Researcher: How does a binder cover a patch of nonpolar and aromatic side chains while accommodating the charged residues around it? That is the problem posed by this TetR-like C-terminal domain-containing protein from Actinomycetota.

The target sequence is: RAGGDALRAVAAAYRDYARRHPGRYPAAQRSPDADDPDHVAASDRAVGAIYAILRGYGLDGDDAVDATRTLRSALHGFLALESAGGFGLPRDVDRSYDRLVAGLDVAFRSWPREG

The starting design, a 94-residue minibinder, is: LRELLAELDREYDEADALFRRYERRALAEDPDDPEVRAVIRRARAALASAQIFLEFFGSERAVAAALGEEEGEETVRGFSRDLRELRRLLRARR

Co-folded model of the target and the binder:
Amino acid sequence: RAGGDALRAVAAAYRDYARRHPGRYPAAQRSPDADDPDHVAASDRAVGAIYAILRGYGLDGDDAVDATRTLRSALHGFLALESAGGFGLPRDVDRSYDRLVAGLDVAFRSWPREG
Amino acid sequence: LRELLAELDREYDEADALFRRYERRALAEDPDDPEVRAVIRRARAALASAQIFLEFFGSERAVAAALGEEEGEETVRGFSRDLRELRRLLRARR
Repeated sequence: RAGGDALRAVAAAYRDYARRHPGRYPAAQRSPDADDPDHVAASDRAVGAIYAILRGYGLDGDDAVDATRTLRSALHGFLALESAGGFGLPRDVDRSYDRLVAGLDVAFRSWPREG
Repeated sequence: LRELLAELDREYDEADALFRRYERRALAEDPDDPEVRAVIRRARAALASAQIFLEFFGSERAVAAALGEEEGEETVRGFSRDLRELRRLLRARR
């Protein structure tokens, strides 16, 4: 499905970005204020591209807002925990990331619609 | 599209470096100046927006899959224009 393919591509890009730019401050330092009107307004064009992915799942309006927050939180949280050394168990972290993305795909396919 | 994304990535680093120098200097001289605060807020917004885009769409595959090639290129060029404008703004205040 178009949404699923785009989601996987974006998730891969997100992880590649973290590896390419370990010295940049992560967007997390700017994202925890997601409800700050200035940060939300500044993000609208970038988040608009994420909305294109969510439209592939049939999500728009308030549903797209919440799904975007879910996507950003999940990917950010995973990489933040990984960067802090939080995954000590003997399990392939790349595989865990793939499962996170697969879980998001399922969640967005069955996302409750508000109406 | 790959070339445009690489350029945007470099333009981000250049704008961020200019902003960090401006921010450090301006806050040391007059942290309560309303113009200083407005420039910082505008710079942070433009940089945050571009960074979020580069995080999710810093690959040709991600841009093409989400937006398609033409809309993707237009979007990338829009961020490049925003960062060029920010650099012009910051240079005028140095």

Modeller: The structures are computed, and every effect rests on a prediction model's assessment of the interface, not on measurement. Initially, binder helix 2 sets Phe56 and Phe57 against target Val10 and Ile50. Helix 3 covers nearby alanines, while helices 1 and 4 form salt bridges to target arginines.

Researcher: What does R20Q/E55K do?

Modeller: Predicted binding is about the same, so the start remains the incumbent. In helix 1, binder Gln20 no longer touches target Tyr25 or puts a positive charge near Arg30. In helix 2, Lys55 keeps the backbone hydrogen bond to target Tyr14 and reaches Tyr25. Salt bridges to target Arg30 and Asp38 disappear, so gains and losses may cancel.

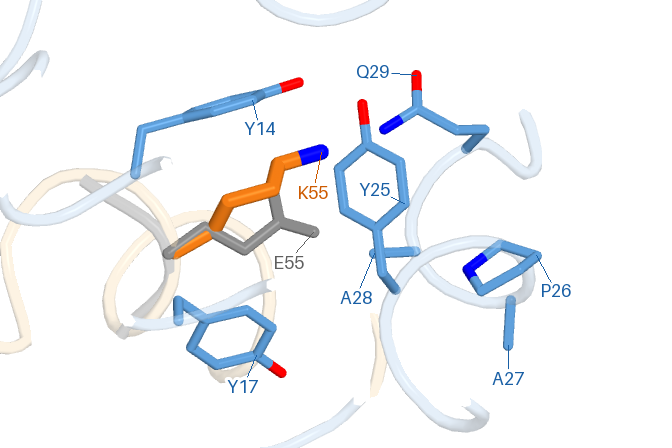
E55K is shown with the old side chain gray, the new one orange, and target residues, including Tyr14, Tyr17 and Tyr25, blue. In every panel, a dashed line is a polar contact in that particular model; the text follows the consensus of the predictions, so the two can differ.

Researcher: And R20K/A45S?

Modeller: It makes little difference to predicted binding. Binder Lys20 also lets go of target Tyr25. On helix 2, where Ala45 only grazed target Ala42, serine hydrogen-bonds to target His39, without a net benefit for the pair.

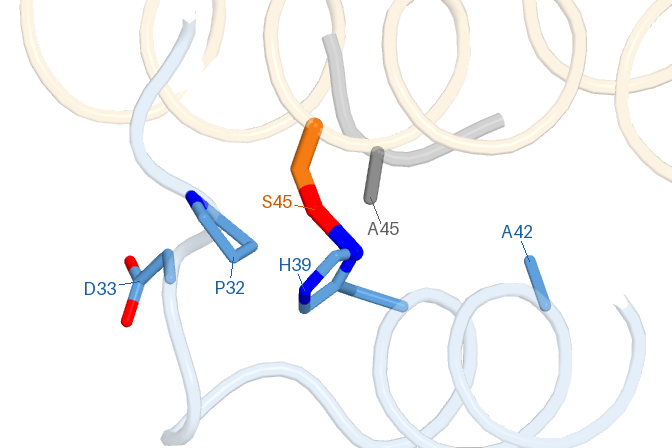
A45S is shown with target His39 and Ala42.

Researcher: How does Q51E/E55G/S59D/R61D fare?

Modeller: Predicted binding is far weaker. Binder Glu51 loses glutamine's hydrogen bond to the target Tyr25 backbone. Gly55 retains its backbone bond but has no side chain to rest against target Tyr14 and Tyr17. Loop residue Asp59 stays marginal, and Asp61 in helix 3 nearly leaves target Ala9. Lost packing and glycine's flexibility are plausible causes, but no mutation is isolated.

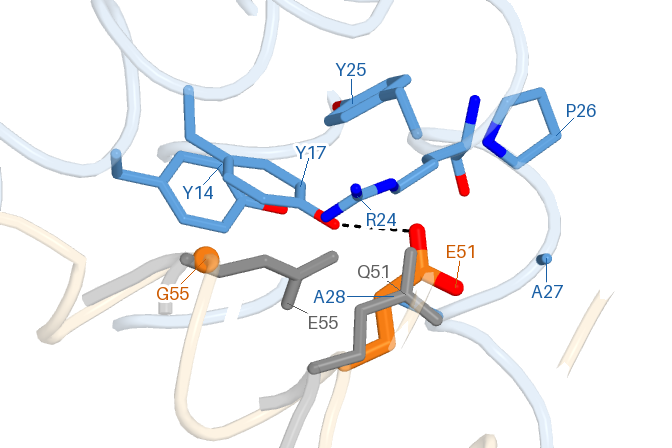
Q51E/E55G is shown with target Tyr14, Tyr17 and Tyr25.

Researcher: What about A45D?

Modeller: The mutant is level with the incumbent in predicted binding. Binder Asp45 meets target His39 but sits near the like charge of Asp36. Binder Arg41 gains a salt bridge to that aspartate, perhaps compensating.

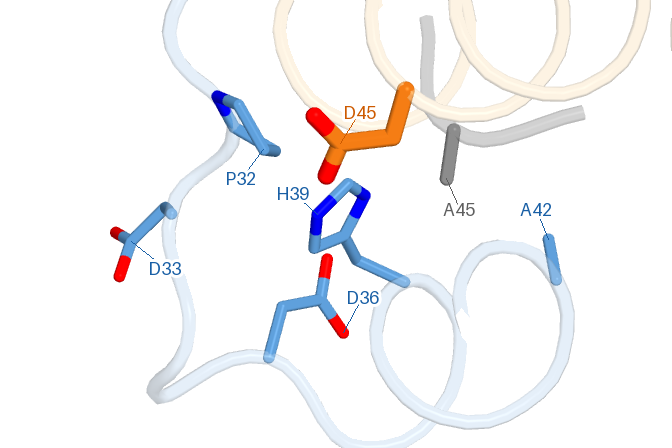
A45D is shown with target Asp36 and His39.

Researcher: What happens with I52L/E55Q?

Modeller: Predicted binding is stronger, and this mutant becomes the incumbent. On helix 2, Leu52 keeps isoleucine's contact with target Ala46 and also reaches Ile50. Binder Gln55 preserves the backbone bond and tyrosine packing without a charge. Leucine's shape may fit better, and a neutral amide may be cheaper to bury, though their effects cannot be separated. Elsewhere, binder Asp9 gains a salt bridge to target Arg20, while binder Asp16 and Arg20 lose their contacts.

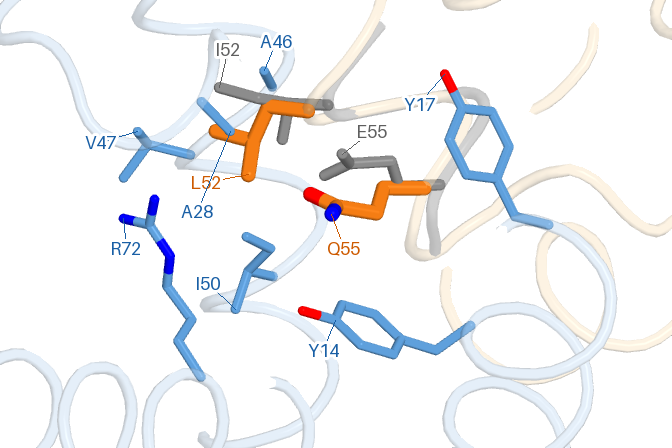
I52L/E55Q is shown with target Tyr14, Tyr17, Ala46 and Ile50.

Researcher: Does D16Y matter?

Modeller: Predicted binding hardly moves. Neither aspartate nor tyrosine at this helix 1 position makes a lasting contact with the target.

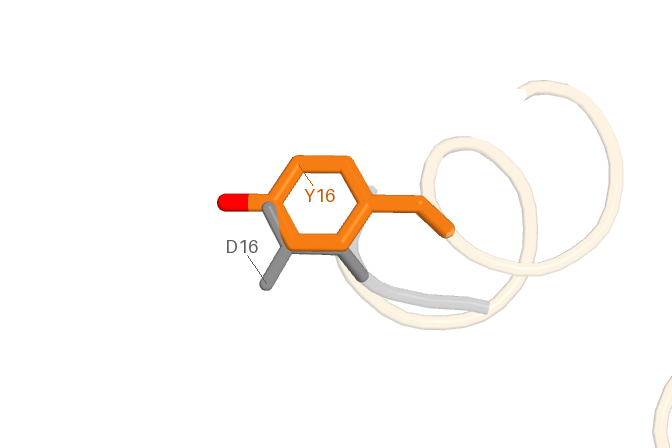
D16Y is shown with no target residue near enough to draw.

Researcher: And A48G/S49A/R61E/G78A?

Modeller: There is no appreciable change in predicted binding. Binder Gly48 stays peripheral, and Ala49 lies against target Ala42 as serine did. Glu61 removes a like charge near target Arg8 but loosens contact with Ala9. In helix 4, Ala78 trades a backbone hydrogen bond to target Arg45 for packing.

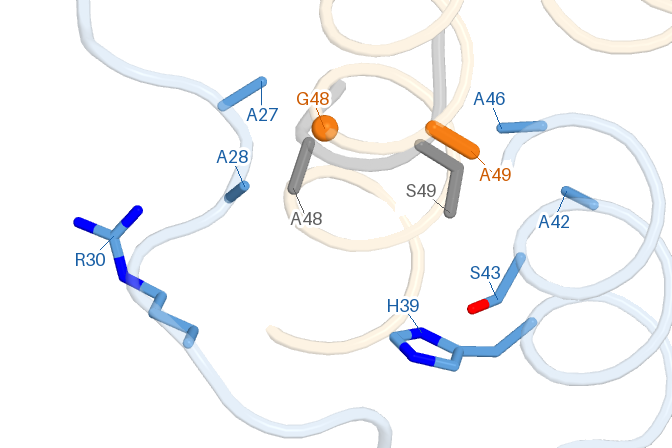
A48G/S49A is shown with target Ala27 and Ala42.

Researcher: What does S49A do alone?

Modeller: Predicted binding holds steady. Either side chain touches target Ala42, suggesting that the binder's hydroxyl is dispensable in this incumbent.

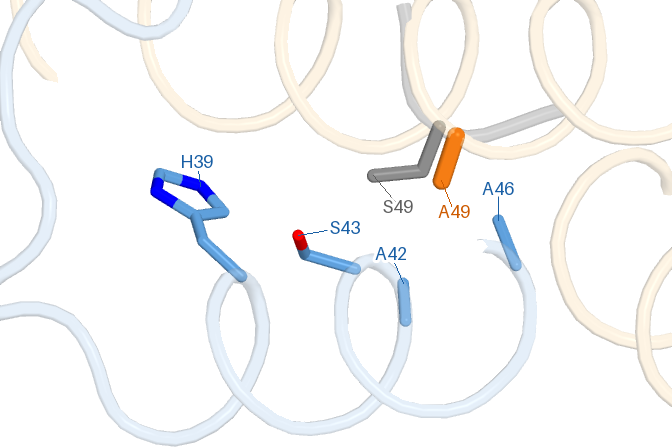
S49A is shown with target Ala42 and Ser43.

Researcher: How about Q51L/Q55E/F57K/A65R?

Modeller: This mutant has much weaker predicted binding. It cannot be placed reliably on the target, so its contacts are unknown. Binder Phe57 had occupied a nonpolar patch formed by target Val10, Ala49, Ile50 and Ile53, where lysine would probably be costly. The other mutations, at positions that faced target Tyr17, Tyr14 and Ala6, may contribute.

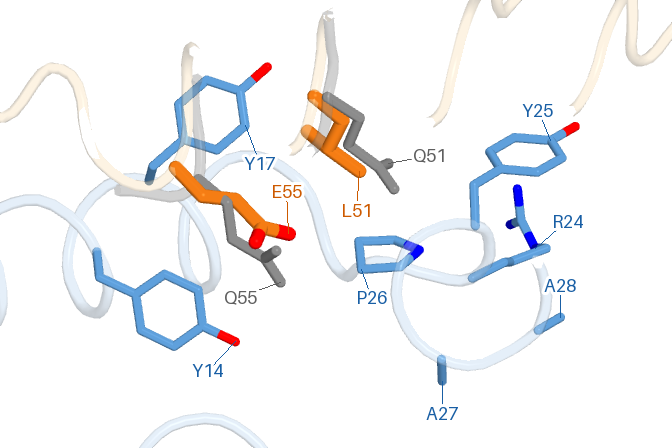
Q51L/Q55E is shown with target Tyr14 and Tyr17.

Researcher: What does Q51I give?

Modeller: Much the same predicted binding. Binder Gln51 lay against target Tyr17 and Pro26, whereas isoleucine touches Tyr17, Arg24 and Ala28. The salt bridge from binder Asp9 to target Arg20 is lost. A nonpolar side chain seems tolerated here, without advantage.

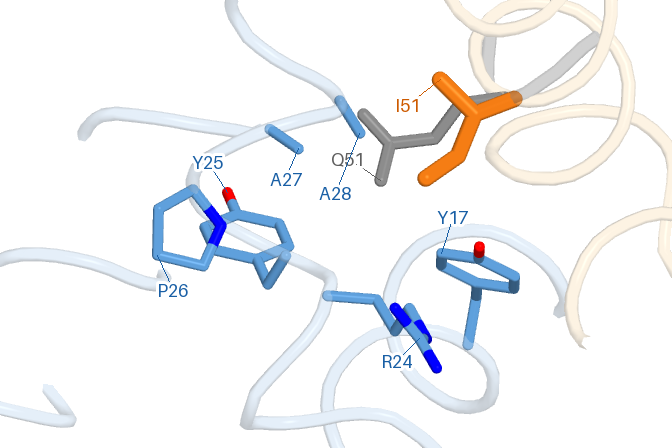
Q51I is shown with target Tyr17, Arg24 and Ala28.

Researcher: And D9N/D30Q/A45G/A48G?

Modeller: Stronger predicted binding makes this the new incumbent. Binder Asn9 gives up salt bridges to target Arg20 and Arg24 and a hydrogen bond to His21, while still hydrogen-bonding to Arg24. Binder loop residue 30 stays out of contact, and the two glycines reduce helix 2's contact around target His39 and Ala27. These contacts do not explain the gain, and no single mutation can take credit.

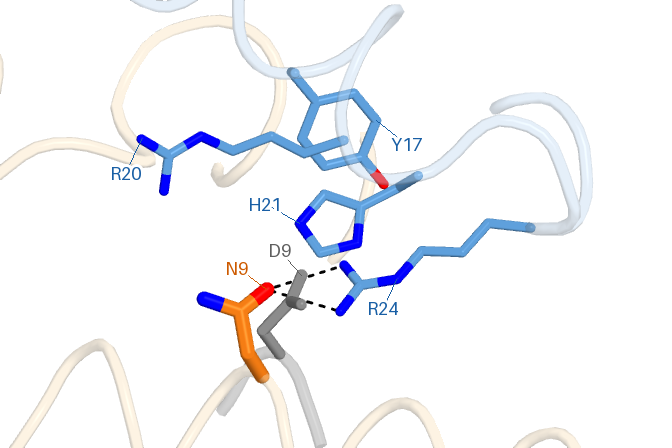
D9N is shown with target Arg20, His21 and Arg24.

Researcher: What is the effect of F79H?

Modeller: Predicted binding is weaker. Phe79 on binder helix 4 covers target Arg45 and Ala46, but histidine keeps only Arg45. The smaller, more polar ring probably covers this surface less well, even though binder Phe53 now reaches Ala46.

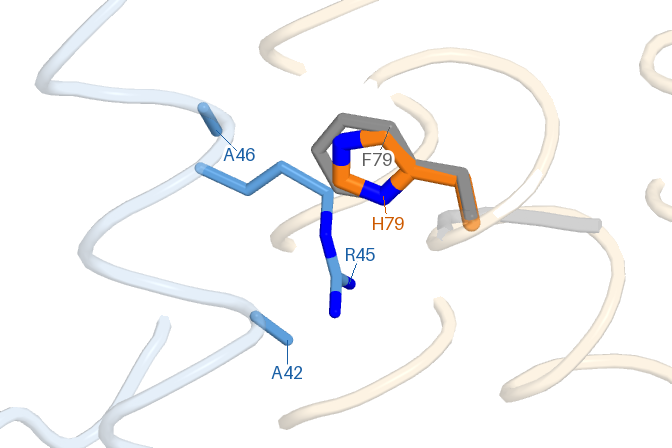
F79H is shown with target Arg45 and Ala46.

Researcher: And R41F?

Modeller: It leaves predicted binding essentially unchanged. Binder Arg41 on helix 2 has no persistent partner in this incumbent, and phenylalanine only brushes target His39.

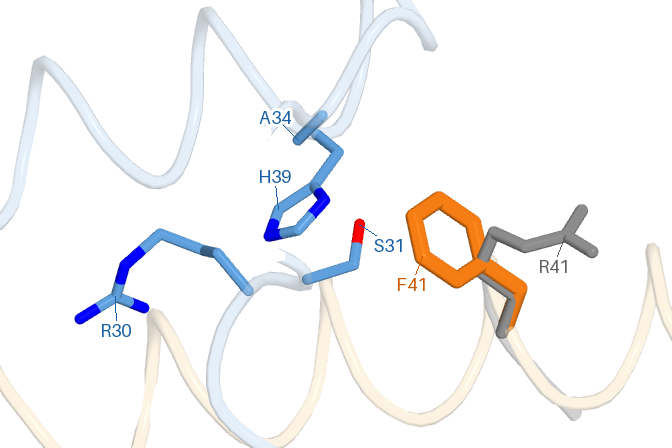
R41F is shown with target Ala34 and His39.

Researcher: What about G48S?

Modeller: Predicted binding is again similar. Binder Gly48 makes no steady contact, and serine just reaches target His39, probably too lightly to matter.

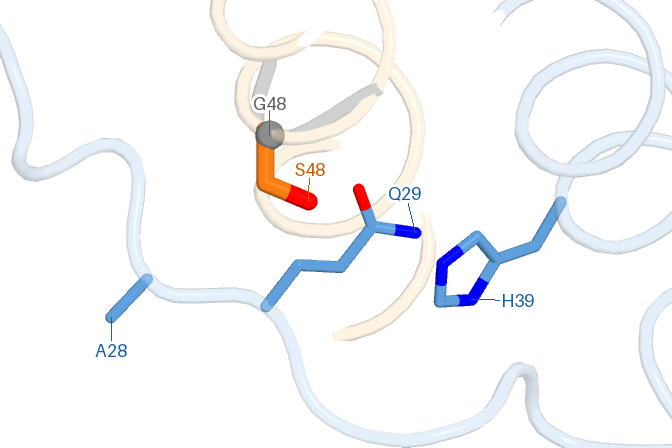
G48S is shown with target Ala28, Gln29 and His39.

Researcher: How does Q51N fare?

Modeller: Binding is predicted to be stronger, and the mutation is carried forward. Binder Asn51 keeps the hydrogen bond to target Tyr17, switches its backbone partner from Tyr25 to Arg24, and nestles against Arg24 and Ala28. Binder Gln55 also gains contact with target Ala28 and a hydrogen bond to Gln29. Since isoleucine made similar packing without benefit in an earlier incumbent, the shorter amide's hydrogen-bond geometry may be what helps.

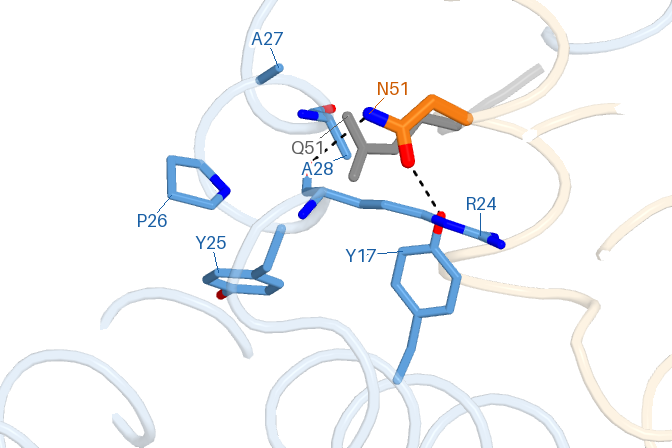
Q51N is shown with target Tyr17, Arg24 and Ala28.

Researcher: What happens with A62N/T75S?

Modeller: Predicted binding becomes far weaker. Ala62 on binder helix 3 fitted against target Ala9 and Val10. Asparagine adds a hydrogen bond to the Ala9 backbone but loses Val10. On helix 4, Ser75 retains little of threonine's contact with target Arg45, and binder Asn51 also loses its bond to target Arg24. Crowding at position 62 could shift the binder, though either mutation may be responsible.

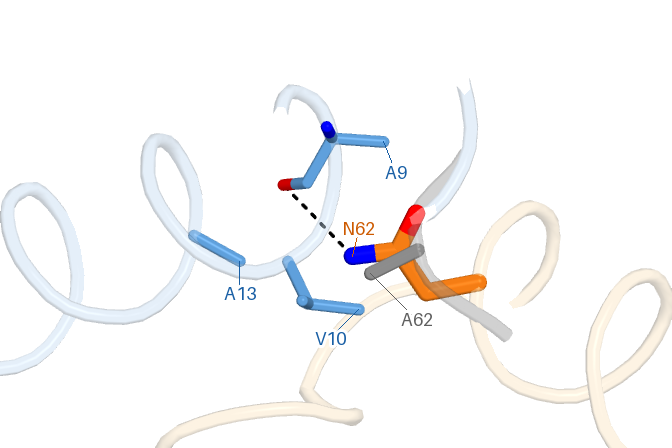
A62N is shown with target Ala9, Val10 and Ala13.

Researcher: And F57I/R61M?

Modeller: The prediction is for much weaker binding. Binder Ile57 keeps target Ala49 but loses Val10, Ile50 and Ile53, and binder Leu52 also leaves Ile50. Met61 still touches target Ala9 and removes the like charge near Arg8. Losing the ring's reach is therefore the likelier cause, although it is not isolated.

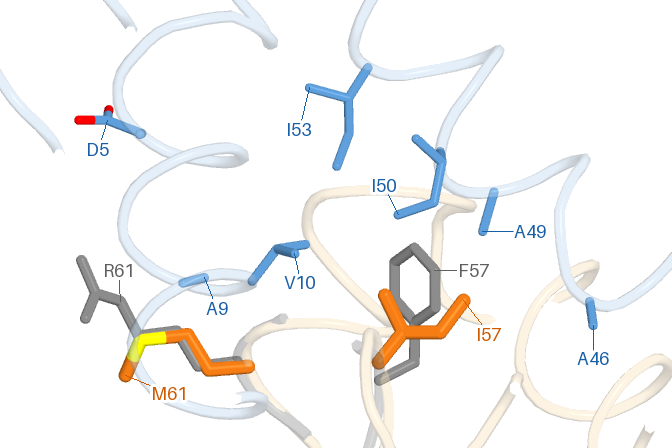
F57I/R61M is shown with target Ala9, Val10, Ala49, Ile50 and Ile53.

Researcher: What does G78T do?

Modeller: Predicted binding stays about level. Binder Thr78 rests on target Arg45, which glycine scarcely reached, while binder Asn51 loses its packing against target Arg24. The added contact brings no evident benefit.

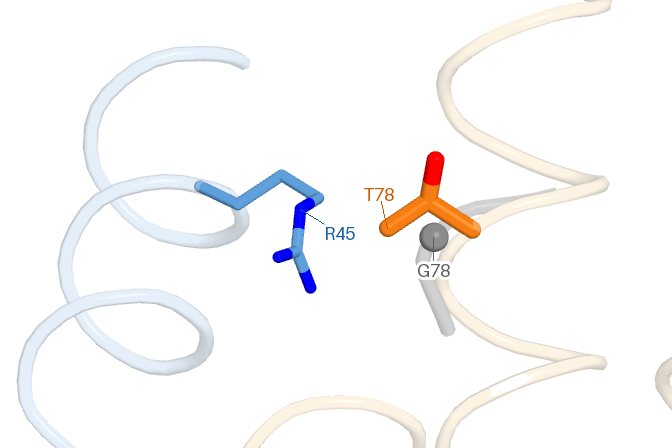
G78T is shown with target Arg45.

Researcher: Which design is best overall?

Modeller: The incumbent carrying D9N/D30Q/A45G/A48G/Q51N/I52L/E55Q. Its predicted binding is far stronger than the starting design's, and its interface is modelled with confidence.

Its sequence is: LRELLAELNREYDEADALFRRYERRALAEQPDDPEVRAVIRRARGALGSANLFLQFFGSERAVAAALGEEEGEETVRGFSRDLRELRRLLRARR

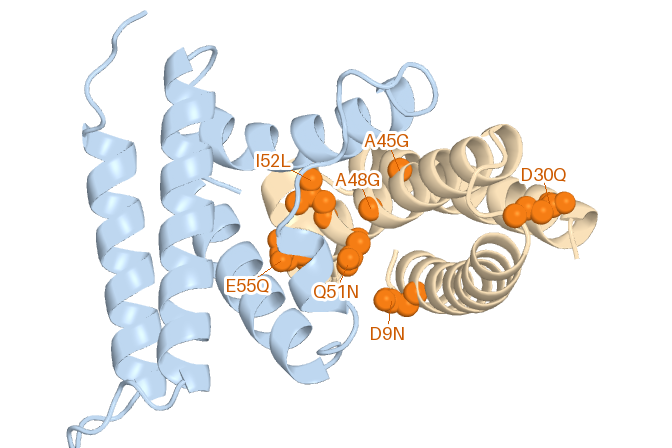
The final complex is shown with the target pale blue, the binder pale orange, and side chains that differ from the start as orange spheres.

Researcher: What does this target want from a binder?

Modeller: The predictions favor a nonpolar core on helix 2. Binder Leu52, Phe56 and Phe57 surround target Ile50, with both rings also touching Val10, although Phe56 is never varied. Beside them, neutral amides are favored: binder Asn51 and Gln55 combine packing and hydrogen bonds around target Tyr14, Tyr17, Arg24 and Gln29.

On the flanks, the predictions favor binder Phe79 over histidine against target Arg45 and Ala46, and probably a small Ala62 against target Ala9 and Val10. Binder Asp13 and Asp82, also never varied, pair with target Arg24 and Arg45.

Avoid stripping the side chain from binder position 55, shrinking or charging 57, or putting a larger polar residue at 62: each occurs in a combined mutant with far weaker predicted binding. Extra contacts at binder positions 41, 45, 48 and 78 offer little predicted gain.